# Side-chain substitutions in a nanobody directed at a Bacillales release factor domain

The starting design was a nanobody (VHH) modelled with its three CDRs and part of its framework against two helices, and the loop between them, of a peptide chain release factor domain-containing protein from Bacillales. Structures and binding effects alike were model predictions, and experiments might show otherwise. Residues are numbered sequentially along each chain, not by an antibody scheme.

Target sequence: MKTMLDRLKSIEERYEKLNEYLSDPEVVNDPTKLREYSKEQSDIQETVEVYRQYRAAYDQLNDAKAMLEEKLDAEMRDMVKEEISELTEETERLEDELKILLIPKDPNDNKNVIVEVRGAAGGEEAALFCRKPLPHVQSLC

Starting nanobody: QVQLQESGGGLVQPGGSLRLSCAASGTLADAHYLGWYRQAPGKERELVASITSRGRTIYAESVEGRFTISRDNVKNTLYLQMNSLKPEDTAMYYCRDYRSGSWGQGTQVTVSS

In silico complex, binder last:
């Protein structure tokens, strides 16, 4: 989970950087760069939107747990517990969705962003590039 | 960082109404649970009402039906509409951001016969 969150944070930072580039007059006046950056932004937009929802739901869950630490009457305590249950389900669902969104798609189809994410995710892919016997780990070197 | 500033308290007769506001700086838009607490003299602080960014509201039994919590995410402001006020509602009212654990300075509500 922590490694996935590090990747998502990097993707969101890239998304914000692309927003800055798309507001830069030198980029806006260069049709090739404008098209490339716009495409990259569009390619990662869903991942960033879902990540922001996950982060918001996770923060809501922590806030609800903190509210449960207060002195509450029985009805209020039950409502907070119900909220915690709903947010737990929501965060788990969003986490599963993010795992799917982080799986690389067809390398030939709109993959420029995925390549950068893979590079940003770092050395494990590089380690996995070494050639491997097929029987126990199908390393995809 | 979150800074919270309550306002709208005052002296009111039983049956009257007041509207409290809590203005927040900067990062409160990221806080998803906000709440109003109150503390009467000699008593422990108690939760009065809470609201999430998704609009779910939670009220203490003693105020349900009389108080309404709301938020304006554009103005970054939390409200508490207090109707049909009773002397037992007399307290210092505080706004809280659950994410940071921050409290405002408080605004006094006094309901006197």

The target presented a hydrophobic patch, including M67, M76 and M79, ringed by acidic residues. In CDR1, the binder's H32 lay against target D59 and Q60, while Y33 packed against D63, A64, M67 and E83 and hydrogen-bonded to E83. In CDR2, S53 hydrogen-bonded to target Q60, R54 paired with E90, R56 paired with E83 and E86, and I58 covered M76 and M79. In CDR3, Y98 rested on target M67, and R96 and R99 formed salt bridges with E70 and D59, respectively. From the framework, L47 and S50 also met target M67, and E44 paired with K71, while the binder's E61 and E64 sat near the like-charged target E75.

## 1. Design with H32N/Y33K

H32N/Y33K was evaluated, and the predicted verdict was a loss. The variant could not be placed reliably on the target, so its contacts were unknown. Asparagine shortened the side chain facing target D59 and Q60, and lysine replaced the ring that had spanned both helices. Lysine could complement the nearby acids, but would probably cover target A64 and M67 less well than tyrosine. The starting design remained the running best.

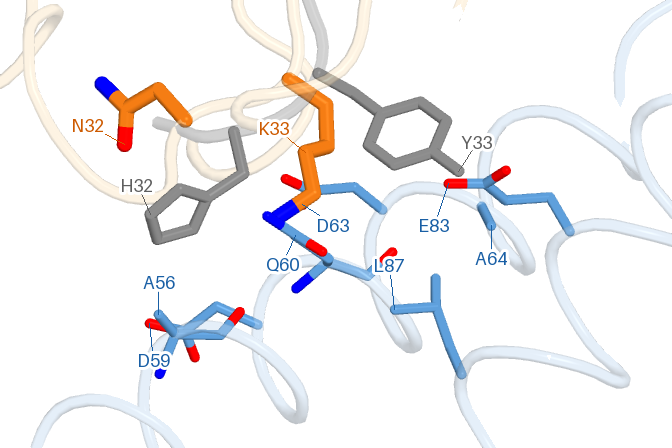
H32N/Y33K laid onto the earlier pose near target D59, Q60, D63 and E83, with old side chains in gray, new ones in orange and target residues in blue. Each close-up shows one of several predicted models, with close polar atoms joined by dashes; the description keeps to bonds found in a majority of the models.

## 2. Design with R56S/I58S/Y98K

Under R56S/I58S/Y98K, predicted binding to the target was worse, and no dependable pose emerged. Serine at binder position 56 was too short and lacked the charge to replace the salt bridges with target E83 and E86. Serine at 58 offered little to target M76 and M79, and lysine at 98 removed the ring from M67. Any of these could have contributed, and none was retained.

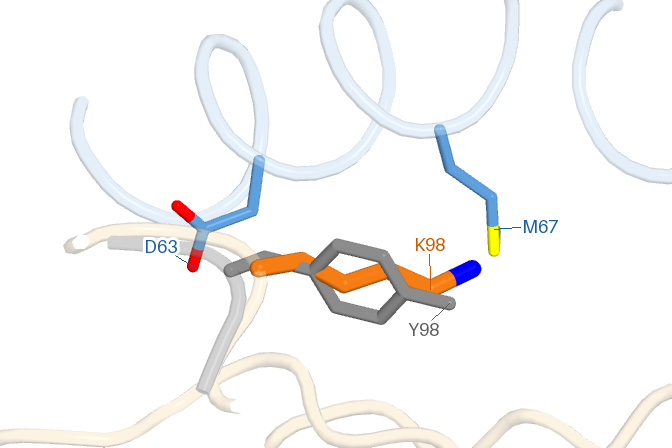
Y98K laid onto the earlier pose, beside target D63 and M67.

## 3. Design with T52H/Y98V/R99N

T52H/Y98V/R99N amounted to a predicted downgrade in binding, again with an uncertain placement. The binder's T52 had only grazed target E83, and histidine added bulk there. Valine had less reach toward target M67 than tyrosine, and asparagine gave up the salt bridge with D59. The CDR3 may have lost contacts without gaining replacements, and the design was set aside.

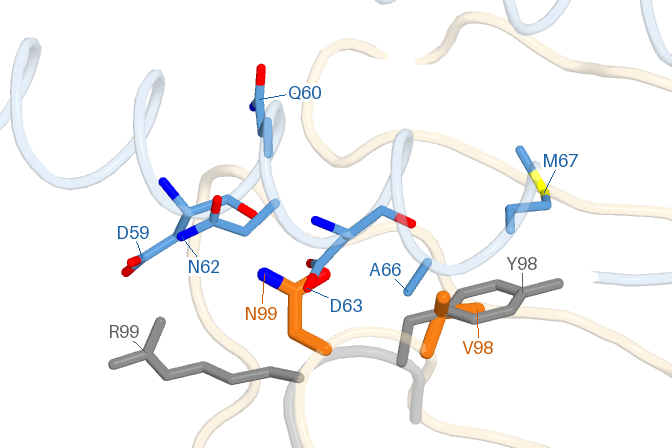
Y98V/R99N laid onto the earlier pose, near target D59, D63, A66 and M67.

## 4. Design with Y59N/R96I/Y98F

For Y59N/R96I/Y98F, the computed verdict was neutral, although the pose was unresolved. The binder's Y59 had made only marginal contact with target M76, and phenylalanine at 98 preserved a ring that could lie on M67. Isoleucine at 96 could not form the salt bridge with target E70, which suggested that this pair was dispensable, unless the other substitutions compensated. The running best did not change.

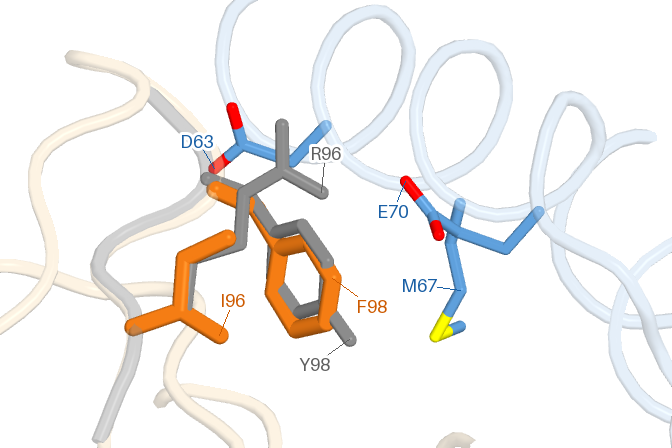
R96I/Y98F laid onto the earlier pose, near target D63, M67 and E70.

## 5. Design with Y33D/R54Y/R56K

With Y33D/R54Y/R56K, modelled binding was worse, and the model did not settle on a pose. Aspartate removed the ring at binder position 33 and put a negative charge near target D63 and E83, where repulsion was plausible. Tyrosine at 54 gave up the charge that had paired with target E90. Lysine at 56 stayed positive but lacked the broad guanidinium group that had engaged E83 and E86. These substitutions were discarded.

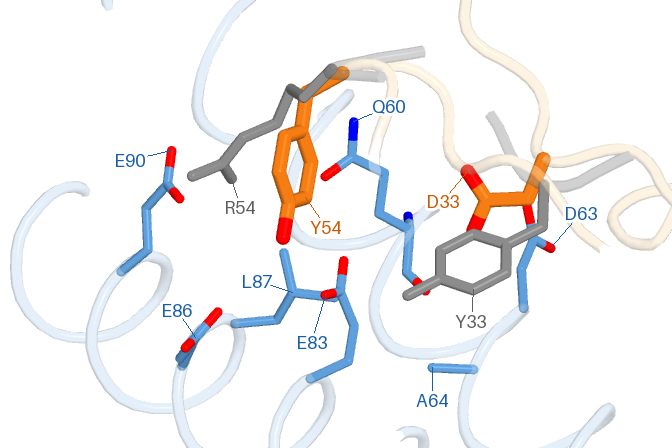
Y33D/R54Y laid onto the earlier pose, near target D63, E83, E86 and E90.

## 6. Design with Y59H

Y59H could be regarded as a neutral substitution for predicted binding. The binder's tyrosine had brushed target M76, and the histidine merely brushed E75, while R54 picked up packing against target L87. Together with design 4, this suggested that position 59 lay at the rim, where side-chain identity mattered little. The starting design was still the running best.

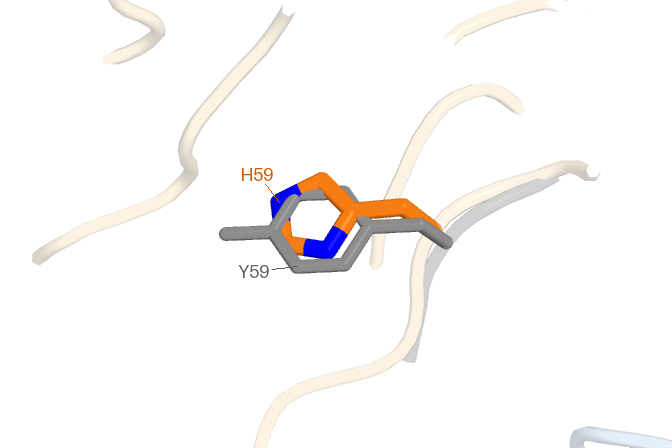
Y59H with the old binder laid onto the new pose, and no target residue close enough to be drawn.

## 7. Design with Y98L/S100R

Y98L/S100R was assessed, and the prediction was a gain. Leucine kept the packing against target M67, so an aromatic ring appeared unnecessary at binder position 98. S100 had held no steady contact, whereas the arginine formed a salt bridge with target D63.

The pose shifted as well. The binder's H32 gained a hydrogen bond to target E83 and R99 packed against A66, while R56 lost its hold on E83 and R96 its pairing with E70. The new salt bridge was a plausible source of the gain, but neither substitution was tested alone. Both were carried forward in the new running best.

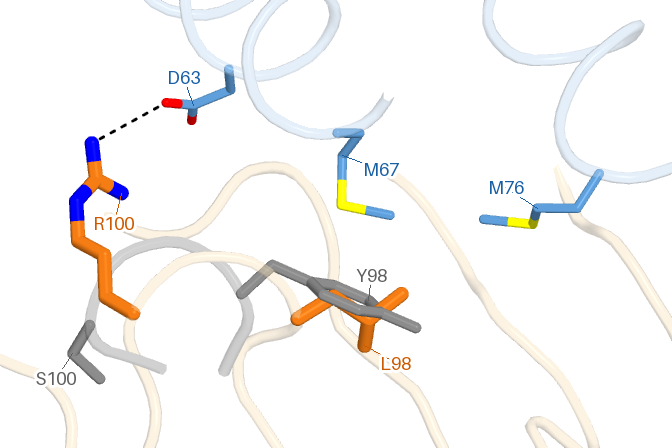
Y98L/S100R with the old binder laid onto the new pose, near target D63, M67 and M76.

## 8. Design with Y33F/R54E

Under Y33F/R54E, binding was predicted to be far worse, with no trustworthy pose. Phenylalanine kept the ring at binder position 33 but lacked the hydroxyl that could hydrogen-bond to target E83. In the running best, R54 packed against and hydrogen-bonded to target Q60, besides pairing with E90. Glutamate reversed that charge beside an acidic helix and probably introduced repulsion, though its share of the loss could not be separated. Design 7 was kept.

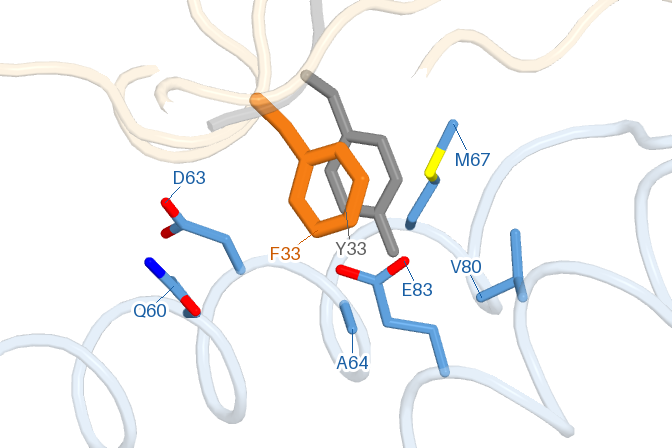
Y33F near target D63, A64, M67 and E83.

## 9. Design with T52N/R54K/R56G

T52N/R54K/R56G represented a downgrade in computed binding, and its placement was doubtful. Asparagine altered the binder's slight contact with target E83. Lysine at 54 conserved the charge but had fewer hydrogen-bond donors to share between target Q60 and E90. Glycine at 56 removed the salt bridge with E86 and may have loosened CDR2. None of these was adopted.

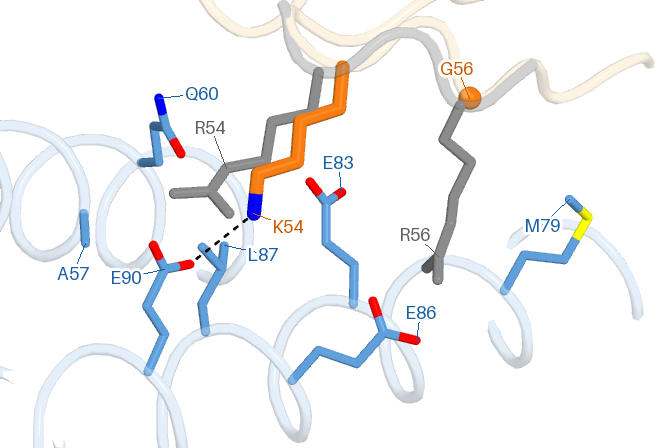
R54K/R56G near target Q60, E83, E86 and E90.

## 10. Design with Y33K/R54H/T57V

The predicted verdict on Y33K/R54H/T57V was a large loss, and no reliable complex was obtained. As in design 1, lysine displaced the binder's central tyrosine. Histidine at 54, shorter than arginine and mostly uncharged at neutral pH, was unlikely to maintain the salt bridge with target E90. T57 had only skimmed target M79, so valine there seemed the least likely cause. The running best stood.

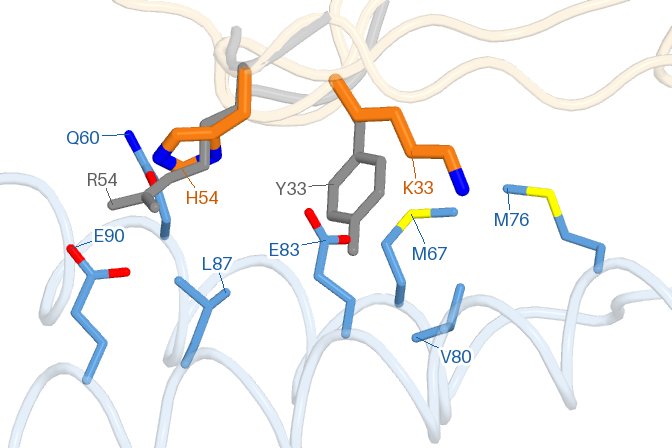
Y33K/R54H laid onto the earlier pose, near target Q60, M67, E83 and E90.

## 11. Design with T52N/R54H

With T52N/R54H, expected binding was far worse, and the pose remained undetermined. The binder's Y33 was intact here, so a large loss did not require its removal. Design 9, which also carried T52N but had lysine at 54, had fallen less despite losing R56. That comparison hinted that a long, positive side chain at 54 suited the acidic surface around target E90. The pair was not kept.

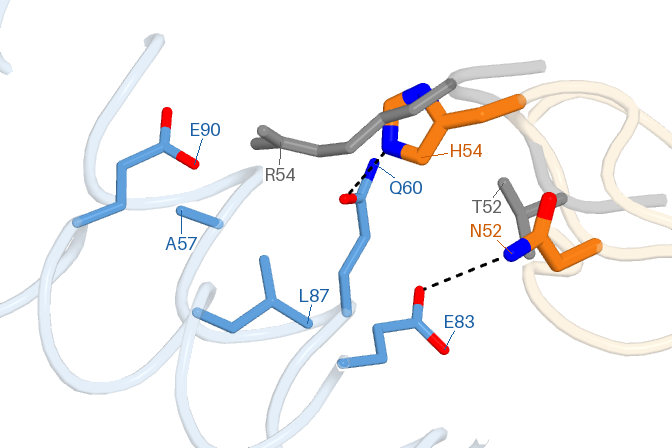
T52N/R54H near target Q60, E83, L87 and E90.

## 12. Design with R54H/T57V/R100N

R54H/T57V/R100N was a downgrade for modelled binding, likewise without a secure pose. It removed the binder arginines that had paired with target E90 and D63, and changed the threonine at the edge of M79. The loss was smaller than in design 10, which shared R54H/T57V, suggesting that Y33K cost more than R100N in this background. Design 7 remained the running best.

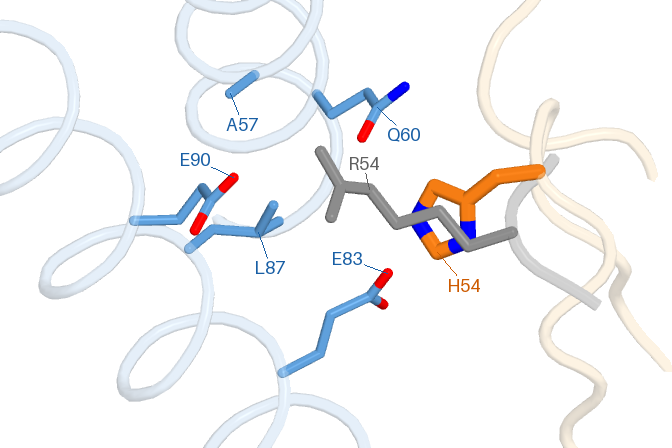
R54H near target Q60, E83, L87 and E90.

## 13. Design with L98R

L98R was examined alone, and the computed verdict was a gain. Leucine had packed against target M67. Arginine instead formed salt bridges with target E69 and E70, packed against E70 and hydrogen-bonded to the backbone of A66. In the framework, the binder's Y37 gained packing and a hydrogen bond with target E70, and E44 paired with K71. Packing of binder I58 on target M79, and of R99 on A66, was lost.

Arginine's length and charge apparently let it reach the acids beside the methionine. Lysine at this position had been part of a losing design, but alongside two other substitutions, so it offered no clean comparison. L98R was carried forward.

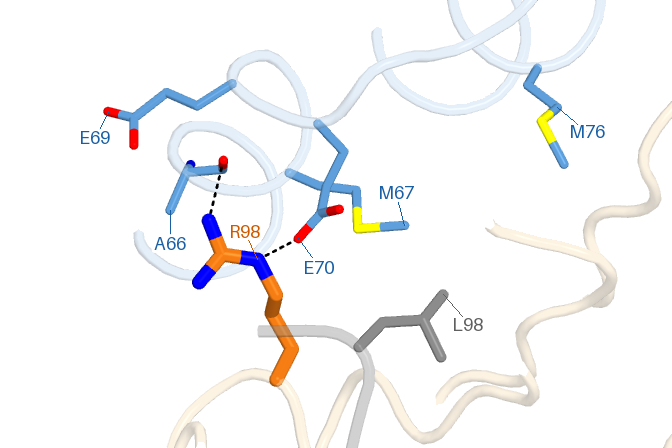
L98R near target A66, M67, E69 and E70.

## 14. Design with A29E/Y59L/R99L

Under A29E/Y59L/R99L, predicted binding was better. Binder position 29 made no steady contact before or after, and position 59 gave up its faint contacts with target D73 and M76. R99, which by then paired with target D63, became a leucine packed against D63, A66 and M67. Nonpolar cover here may have been worth more than another charge, and asparagine in design 3 would have supplied neither.

The pose moved again. The binder's H32 exchanged its hydrogen bond to target E83 for one to D63 and packed against D59, Y33 reached M76, and Y37 left E70. The contacts pointed to R99L, although no variant isolated it. All three substitutions entered the running best.

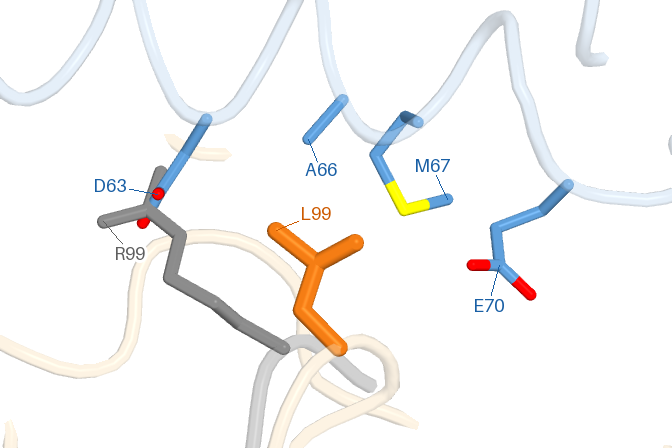
R99L with the old binder laid onto the new pose, near target D63, A66, M67 and E70.

## 15. Design with S53T/G55N

S53T/G55N could be considered an upgrade to predicted binding. The binder's S53 had by then only packed against target Q60, whereas threonine both packed and hydrogen-bonded there. Neither glycine nor asparagine at 55 contacted the target steadily. Nearby, binder T52 gained packing against target M76, and R54 gained a backbone hydrogen bond to E83. CDR2 may therefore have seated more closely, through either substitution or both, and both were retained.

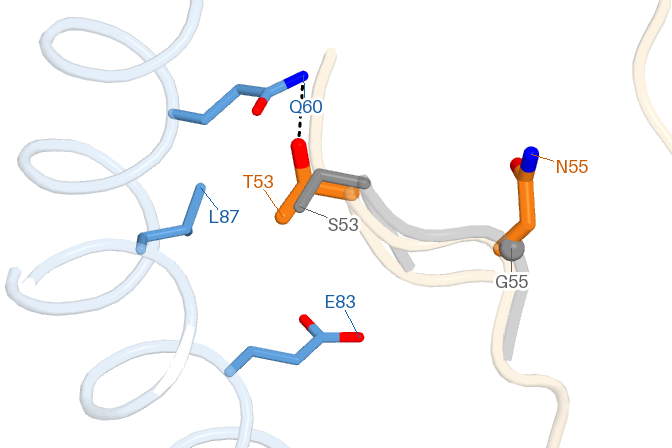
S53T/G55N near target Q60, E83 and L87.

## The final design and what the target favored

Design 15 was the best overall, differing from the start by A29E/S53T/G55N/Y59L/Y98R/R99L/S100R. Its predicted binding was far better than that of the starting design, although the modelled interface was only moderately certain.

Final nanobody: QVQLQESGGGLVQPGGSLRLSCAASGTLEDAHYLGWYRQAPGKERELVASITTRNRTILAESVEGRFTISRDNVKNTLYLQMNSLKPEDTAMYYCRDRLRGSWGQGTQVTVSS

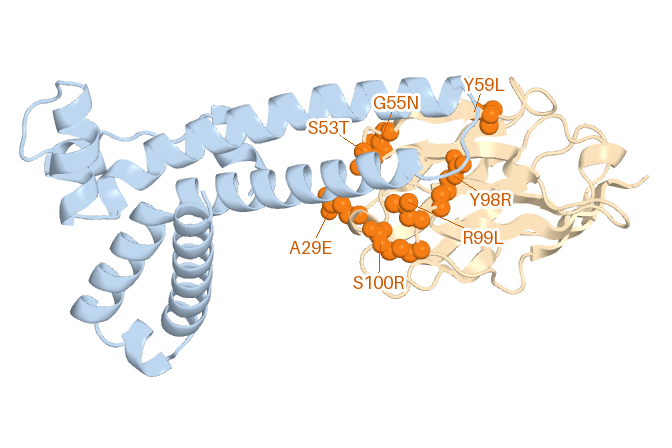
The whole final complex, with the target in pale blue, the binder in pale orange and the side chains that differ from the start as orange spheres.

The predictions favored a nonpolar center bordered by positive charge. At the center, the binder's Y33 covered target D63, A64, M67 and M76 and hydrogen-bonded to E83, I58 covered M76 and M79, and L99 lay across A66 and M67. Compact polar side chains suited the neighboring positions, with binder H32 hydrogen-bonded to target D63, T53 to Q60 and T52 to E83.

Arginine was favored toward the acidic border, where binder R54 paired with target E86, R56 with E82, E83 and E86, and R100 with D63. Arginine at 98 was the only substitution shown to improve predicted binding by itself. In the final model, however, it packed against target M67 without its earlier salt bridges, so that explanation remained provisional. Binder position 59 tolerated several side chains, and the salt bridge from R96 appeared expendable.

The predictions argued against replacing the binder's Y33, R54 or R56, since every design that did so fared worse, though always with accompanying substitutions. They likewise disfavored designs that set acidic side chains against the target's carboxylates or left only small polar ones over its methionines.